# Side-chain replacements in a minibinder against Sigma-70 region 4

The target was region 4 of Sigma-70 from Corynebacterium.

Target sequence: MATLTDLAAQTAATLDIDEAAARDALTTYLRQVEALDSRTIDPDDINPDDAAFLTESVRQAQRAGDLGTRELDHLADAVEAHHDAVDSAKFHADKRDRHIIAALRAGARMKEVTEITGLSRARIQQITRKQEQL

Starting binder sequence: SKTKARALAVLIPLTLQNIDATENEIEGLVKELAEAEERLKKKVRRKIKTALLRLARFIGILAITVAKYIEALEEVAKEEAAEGG

Co-folded model of the target and the binder:
């Protein structure tokens, strides 16, 4: 008889993955067996046949490349959030540049524009030249 | 062993469930794209690309899993033939 904790430690060592990841994978297959066989498995008292099945299921999932899919989904979400932040920064930089131009056209001093924006005089002149080409 | 074959037999429907869920997600994102404001379409297109990459990954996992399942069944057949002889 084995516990889920024992199997997670053994599986993590055998597959060279985090114990938490091994536990999550084993739990997924434990729940699958419970659903398929219409029975309850006590995670503190797992019989040898179920333990062998759960361990082998995780091993085969690794060989198929199926482990870490939730972590890959979280990574994809983080990449999307980063893309959104980059898009937002571009949008606000364009808005800032339009306001720079408007302030200068209204007679604001270059010194005040540099102090507010933190941009160099050369950079601000570059921004205004870009607008004149439009 | 029969345990390996049984484990692979369970993994196949789990992979099919992931494919089905990803296809449903893509269908919903396509509808969202049709309704999205123009400035938001780029974000929805990126979500579709990410979901398509995930779908391709699950299809690859399915192919490998089926190949390993066939190998496991062949091993079982060899073991049963050896016991009968």

Every structure and outcome described here came from computational prediction, and none from measurement.

## Trial 1: A7L+L14K

Both replacements lay in the binder's first helix, where Ala7 rested against the target's Glu56 and Ser57, and Leu14 against its Tyr29 and Gln32.

The variant ranked far lower than the starting design, which remained the incumbent. It could not be placed reliably on the target. Leucine may have crowded a tight site, or lysine may have brought charge to a surface suited to hydrocarbon, but the effects could not be separated.

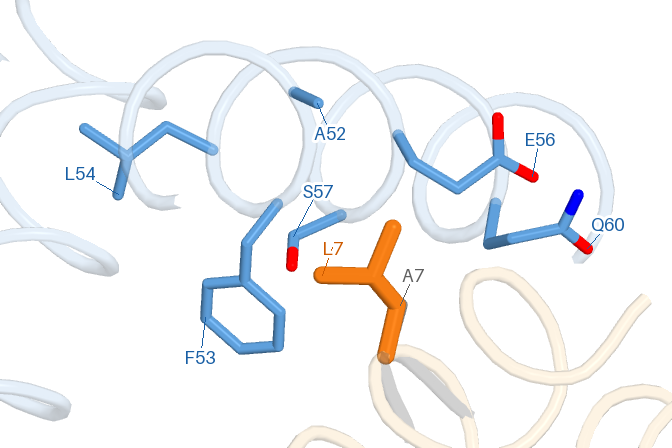
A7L is overlaid on the earlier pose, with the old side chain in gray, the new one in orange, and target residues including Phe53, Glu56 and Ser57 in blue. Throughout, dashed lines are the polar contacts of just the one model drawn; only those that persist from model to model count as bonds in the text.

## Trial 2: T3N+K47H

Binder Thr3, early in the first helix, touched target Glu56. Binder Lys47, in the second helix, had no consistent partner.

The calculation strongly disfavored the pair and gave no dependable arrangement of the complex. Asparagine lacks threonine's methyl group and histidine is shorter and usually less charged than lysine, but the contacts did not reveal which difference mattered.

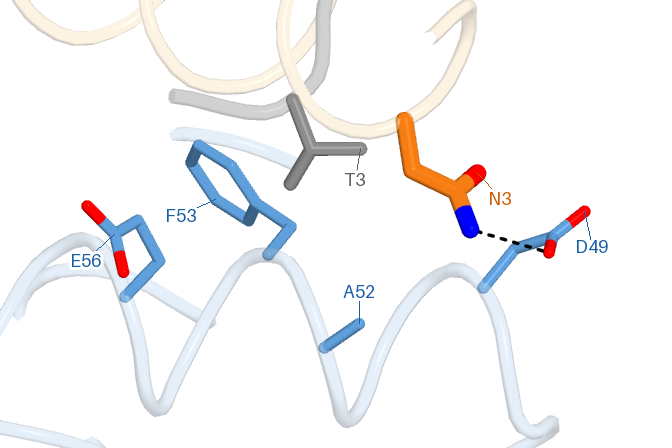
T3N is shown with target Asp49, Ala52, Phe53 and Glu56.

## Trial 3: K43R+I61M

In the binder's second helix, Lys43 lay against target Asp84 and formed a salt bridge with it. Farther along, Ile61 covered the target's Ala64, Gly65 and Asp66.

This design ranked much lower than the incumbent, and its position on the target was uncertain. One replacement preserved positive charge and the other hydrophobicity, so side-chain shape probably mattered at one or both sites.

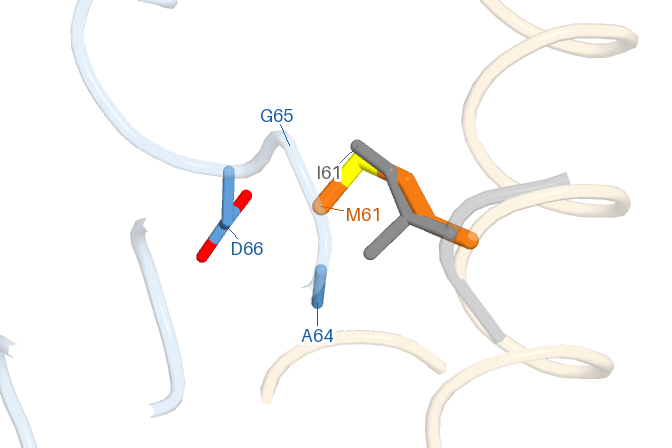
I61M is superposed on the earlier pose beside target Ala64, Gly65 and Asp66.

## Trial 4: K47R+K68N

Two lysines of the binder's second helix were replaced. Lys47 made no lasting contact with the target, while Lys68 leaned on target Arg63.

The pair was favored by the calculation and became the incumbent. Binder Asn68 formed a hydrogen bond to target Arg63, and Arg47 just grazed target Glu80. Elsewhere, binder Glu71 gained a salt bridge with Arg63 and Ala7 met target Phe53, although binder Arg6 came near the similarly charged target Arg39. Exchanging a positive neighbor of Arg63 for a neutral polar one plausibly helped, but neither replacement was tested alone.

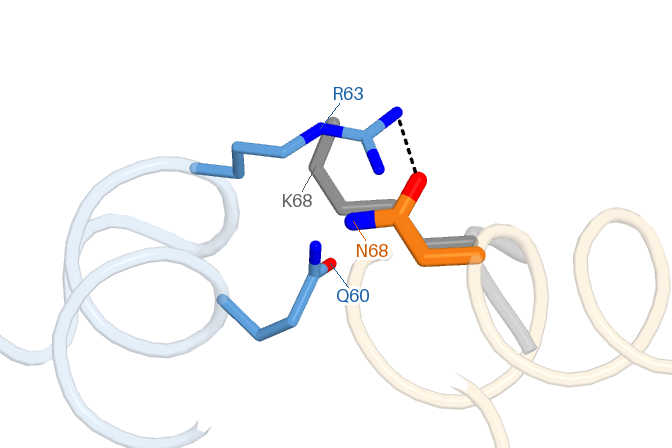
K68N appears with target Gln60 and Arg63.

## Trial 5: L8A

Leu8, in the binder's first helix, lay against target Gln60. Alanine trimmed its side chain to a methyl group.

The variant ranked higher, and L8A was carried forward with K47R+K68N. Ala8 made a backbone hydrogen bond with Gln60. Binder Lys4 traded its packing against Gln60 for a similar bond and no longer sat near the positive target Arg63, while binder Arg57 gained a hydrogen bond to the backbone of target Asp66. The smaller side chain probably let Gln60 approach the helix backbone.

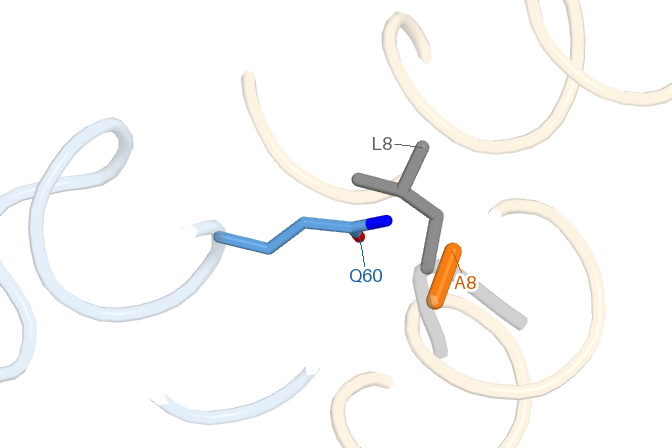
L8A is shown beside target Gln60.

## Trial 6: L14V

Binder Leu14 contacted the target's Tyr29 and Gln32. Valine kept this first-helix position hydrophobic with a shorter side chain.

The calculation disfavored the replacement. Val14 retained both neighbors and added target Thr28, so no lost partner explained the result. Valine branches close to the backbone, and may have fitted less snugly or supported the helix less well.

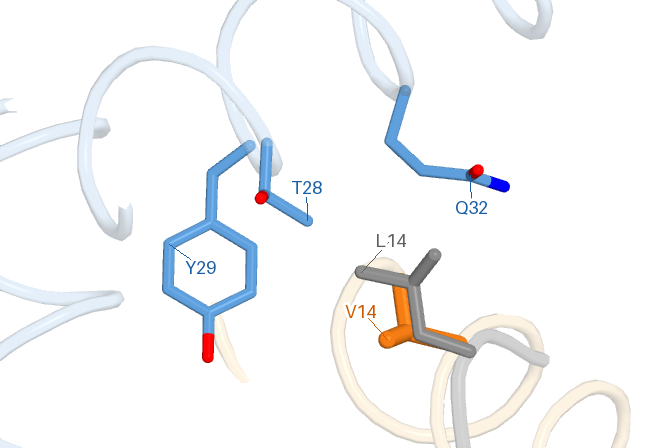
L14V is drawn with target Thr28, Tyr29 and Gln32.

## Trial 7: A7K

In the incumbent, the methyl group of binder Ala7 sat among target Phe53, Glu56 and Ser57. Lysine introduced a long, positively charged side chain there.

The design ranked far lower, and no trustworthy model of its complex emerged. Although lysine could in principle pair with Glu56, the binder helix probably passed too close to the target to leave room for it.

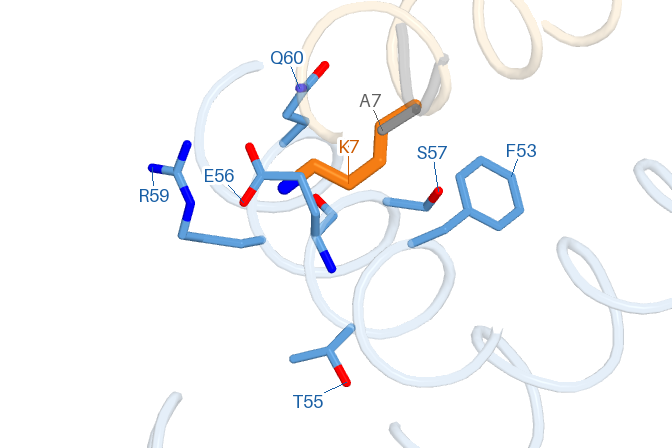
A7K is laid onto the earlier pose among target residues including Phe53, Glu56, Ser57 and Gln60.

## Trial 8: R46A+I64V

Arg46, in the binder's second helix, formed salt bridges with target Glu80, Asp84 and Asp87 and rested on His83. Binder Ile64, in the same helix, touched target Ala64.

This pair was heavily disfavored, leaving the binder without a well-defined placement. Removing a positive charge from an acidic patch seemed the likelier cause, though the shorter side chain at binder position 64 may have contributed.

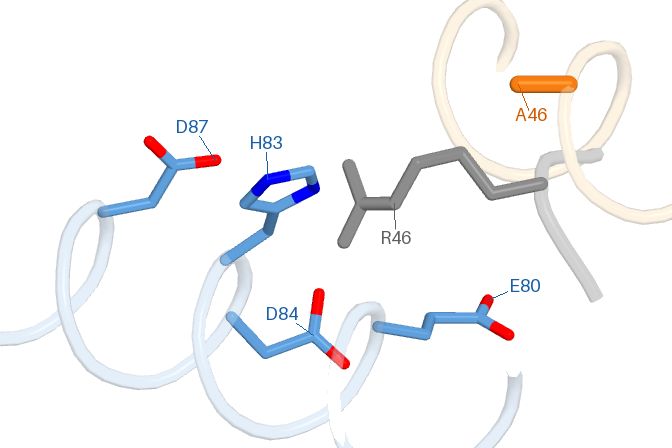
R46A is shown with target Glu80, His83, Asp84 and Asp87.

## Trial 9: V10Y

Val10 projected from the binder's first helix onto target Tyr29, Gln32 and Phe53. Tyrosine supplied an aromatic ring tipped with a hydroxyl group.

The variant ranked about level with the incumbent and was not adopted. Tyr10 reached the target's Val33, Leu36, Asp37 and Phe53, with a hydrogen bond to Asp37 and a backbone hydrogen bond with Gln32. However, binder Leu11 lost touch with target Ala61, and binder Arg57 lost its bond to the target's Asp66 backbone. Those losses, or the cost of withdrawing a hydroxyl from water, may have offset the gains.

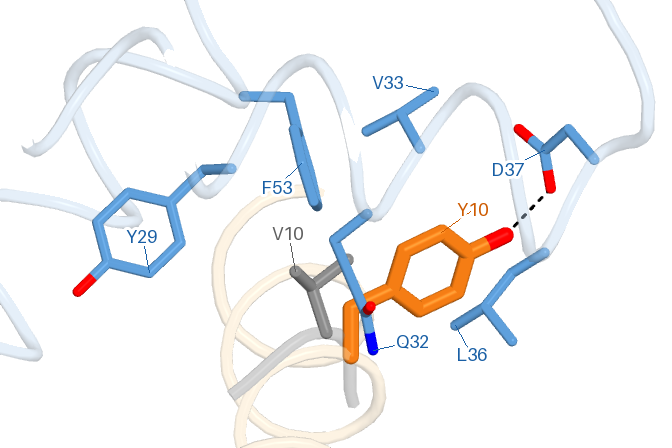
V10Y appears among target Tyr29, Gln32, Val33, Leu36, Asp37 and Phe53.

## Trial 10: L11G

Leu11, in the binder's first helix, spanned target Tyr29, Gln60 and Ala61. Glycine removed the side chain entirely.

The replacement ranked lower. Gly11 kept only a faint contact with Tyr29, and binder Arg57 lost its hydrogen bond to the target's Asp66 backbone. Binder Arg6 no longer lay near target Arg39, but any relief from repulsion was apparently insufficient. Lost hydrophobic packing and glycine's tendency to loosen helices were both plausible causes.

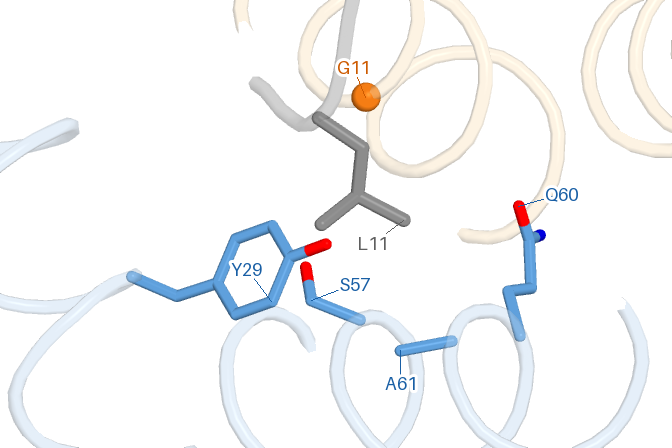
L11G is drawn with target Tyr29, Ser57, Gln60 and Ala61.

## Trial 11: A7Y

Binder Ala7, still nestled against target Phe53, Glu56 and Ser57, was replaced with tyrosine.

The calculation strongly disfavored it and could not settle on a placement for the binder. A neutral aromatic residue had now fared like the charged lysine, which suggested that size was the main constraint at this position.

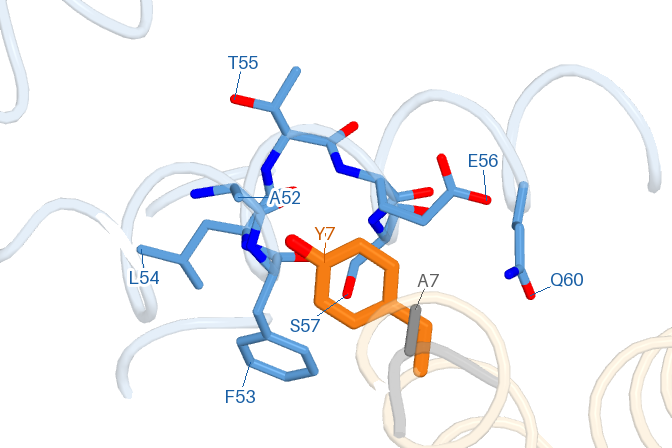
A7Y is overlaid on the earlier pose with target residues including Ala52, Phe53, Glu56 and Ser57.

## Trial 12: A8Q+R46K

Binder Ala8 had a backbone hydrogen bond with target Gln60. On the other helix, Arg46 engaged the target's Glu80, His83, Asp84 and Asp87.

The combination ranked far below the incumbent, with no reliable geometry to inspect. Lysine kept the charge but lacked arginine's broad guanidinium group, which can bridge several carboxylates. Glutamine may also have obstructed Gln60. The complex had accommodated leucine at position 8, so suspicion fell more on R46K, without isolating it.

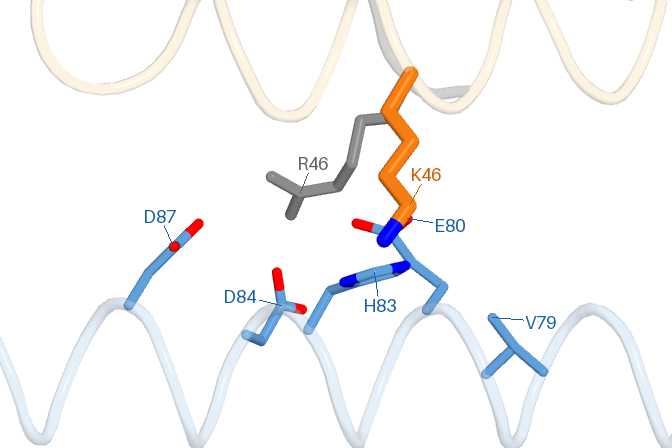
R46K is superposed on the earlier pose near target Glu80, His83, Asp84 and Asp87.

## Trial 13: V10F

Binder Val10, in contact with target Tyr29, Gln32 and Phe53, was exchanged for phenylalanine.

The calculation favored this replacement, and it joined the incumbent. Phe10 kept valine's partners and added target Val33 and Ser57. Binder Leu11 gained target Ser57 while losing Ala61, and binder Arg6 gave up its salt bridge with target Asp37. The ring probably filled this partly aromatic site more fully than valine. Tyrosine had brought no such benefit, perhaps because its hydroxyl drew the ring toward Asp37 and away from Tyr29.

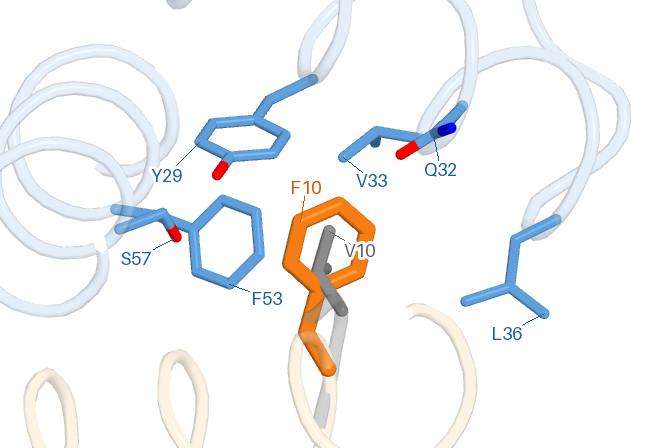
V10F is shown among target Tyr29, Gln32, Val33, Leu36, Phe53 and Ser57.

## Trial 14: P13Y

Pro13 sat within the binder's first helix without any persistent target contact. Tyrosine offered a larger side chain and a backbone NH, which proline lacks.

The ranking was essentially unchanged, so the incumbent kept proline. Tyr13 lay against target Leu36, and binder Leu11 regained target Ala61. The added packing may have been too peripheral to matter.

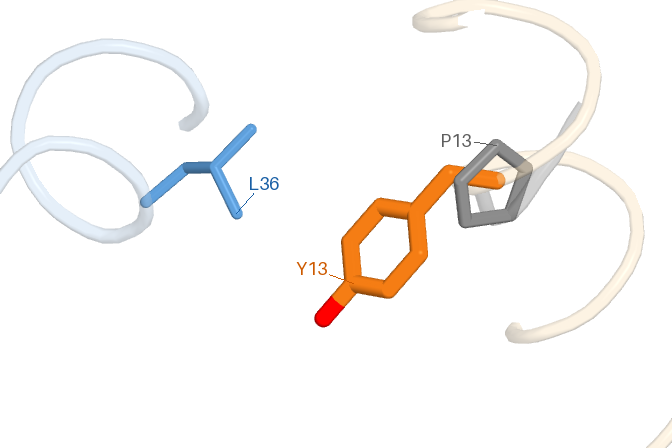
P13Y appears beside target Leu36.

## Trial 15: K4F

Lys4, in the binder's first helix, rested on target Glu56, made a backbone hydrogen bond with Gln60, and lay near the target's positive Arg59.

Phenylalanine here was disfavored. It preserved the Glu56 contact and the hydrogen bond and added packing against Gln60, but binder Arg57 lost a hydrogen bond to the backbone of target Gly65. Despite the nearby arginine, this polar surface may have suited lysine better than a hydrophobic ring, though the contacts gave no firm explanation.

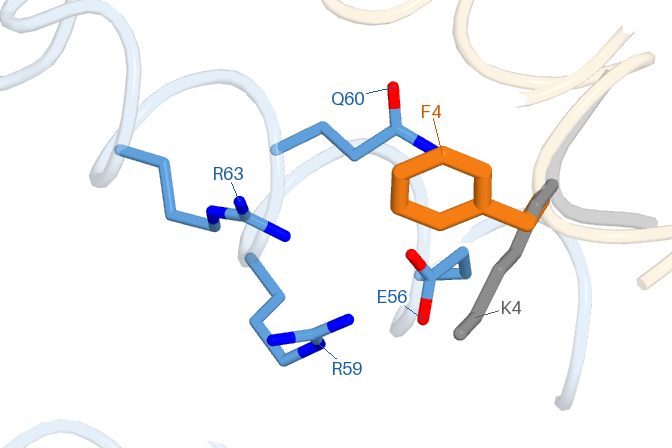
K4F is drawn with target Glu56, Arg59, Gln60 and Arg63.

## Trial 16: A7P+R46E

Binder Ala7 fitted against target Phe53, Glu56 and Ser57, while binder Arg46 lay on target His83 and paired with Glu80, Asp84 and Asp87.

The variant ranked far lower. The binder shifted, neither new residue held a stable contact, and binder Thr3 and Lys4 lost their packing against target Glu56. Proline could have distorted the first helix, and glutamate was probably repelled by the acidic patch, but their separate effects remained unknown.

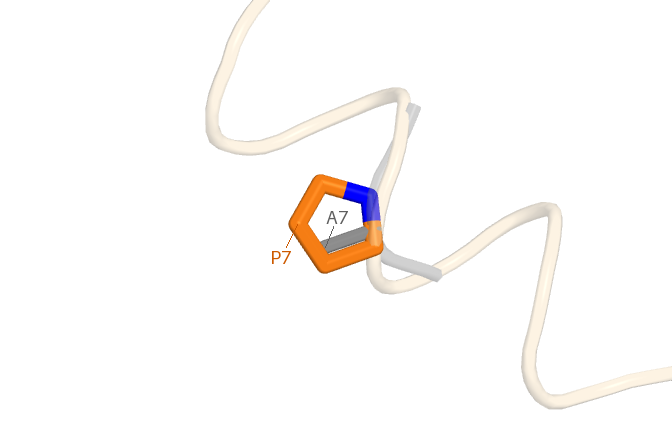
A7P is shown with the old binder laid onto the new pose and no target residue near enough to draw.

## What the predictions favored

The best design combined L8A+V10F+K47R+K68N. It ranked far higher than the start, and its interface was predicted with confidence.

Final binder sequence: SKTKARAAAFLIPLTLQNIDATENEIEGLVKELAEAEERLKKKVRRRIKTALLRLARFIGILAITVANYIEALEEVAKEEAAEGG

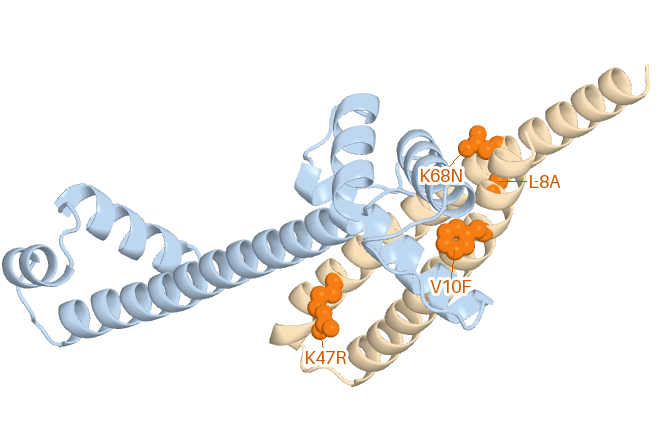
The whole final complex is shown with the target in pale blue, the binder in pale orange, and side chains differing from the start as orange spheres.

On the binder's first helix, the predictions favored small residues beside larger hydrophobic ones. Alanine suited position 7, against target Phe53, Glu56 and Ser57, and position 8, beside target Gln60. Phenylalanine at 10 and leucines at 11 and 14 covered the surface around target Tyr29. Lysine was preferred to phenylalanine at position 4.

On the second helix, the favored design presented positive side chains to the target's acidic residues. Binder Arg46 bridged Glu80, Asp84 and Asp87, supported by binder Lys42 and Lys43, while binder Ile61 and Ile64 packed around target Ala64. Evidence for these preferences came only from modelled contacts and paired replacements. Likewise, binder Arg47 and Asn68 were favored together, though neither kept a steady contact in the final model.

For stronger predicted binding, the calculations argued against bulk at position 7, smaller side chains at 11 or 14, and, more tentatively, any departure from arginine at 46. Extra contacts alone, such as those of tyrosine at 10 or 13, were not enough to raise a design's rank.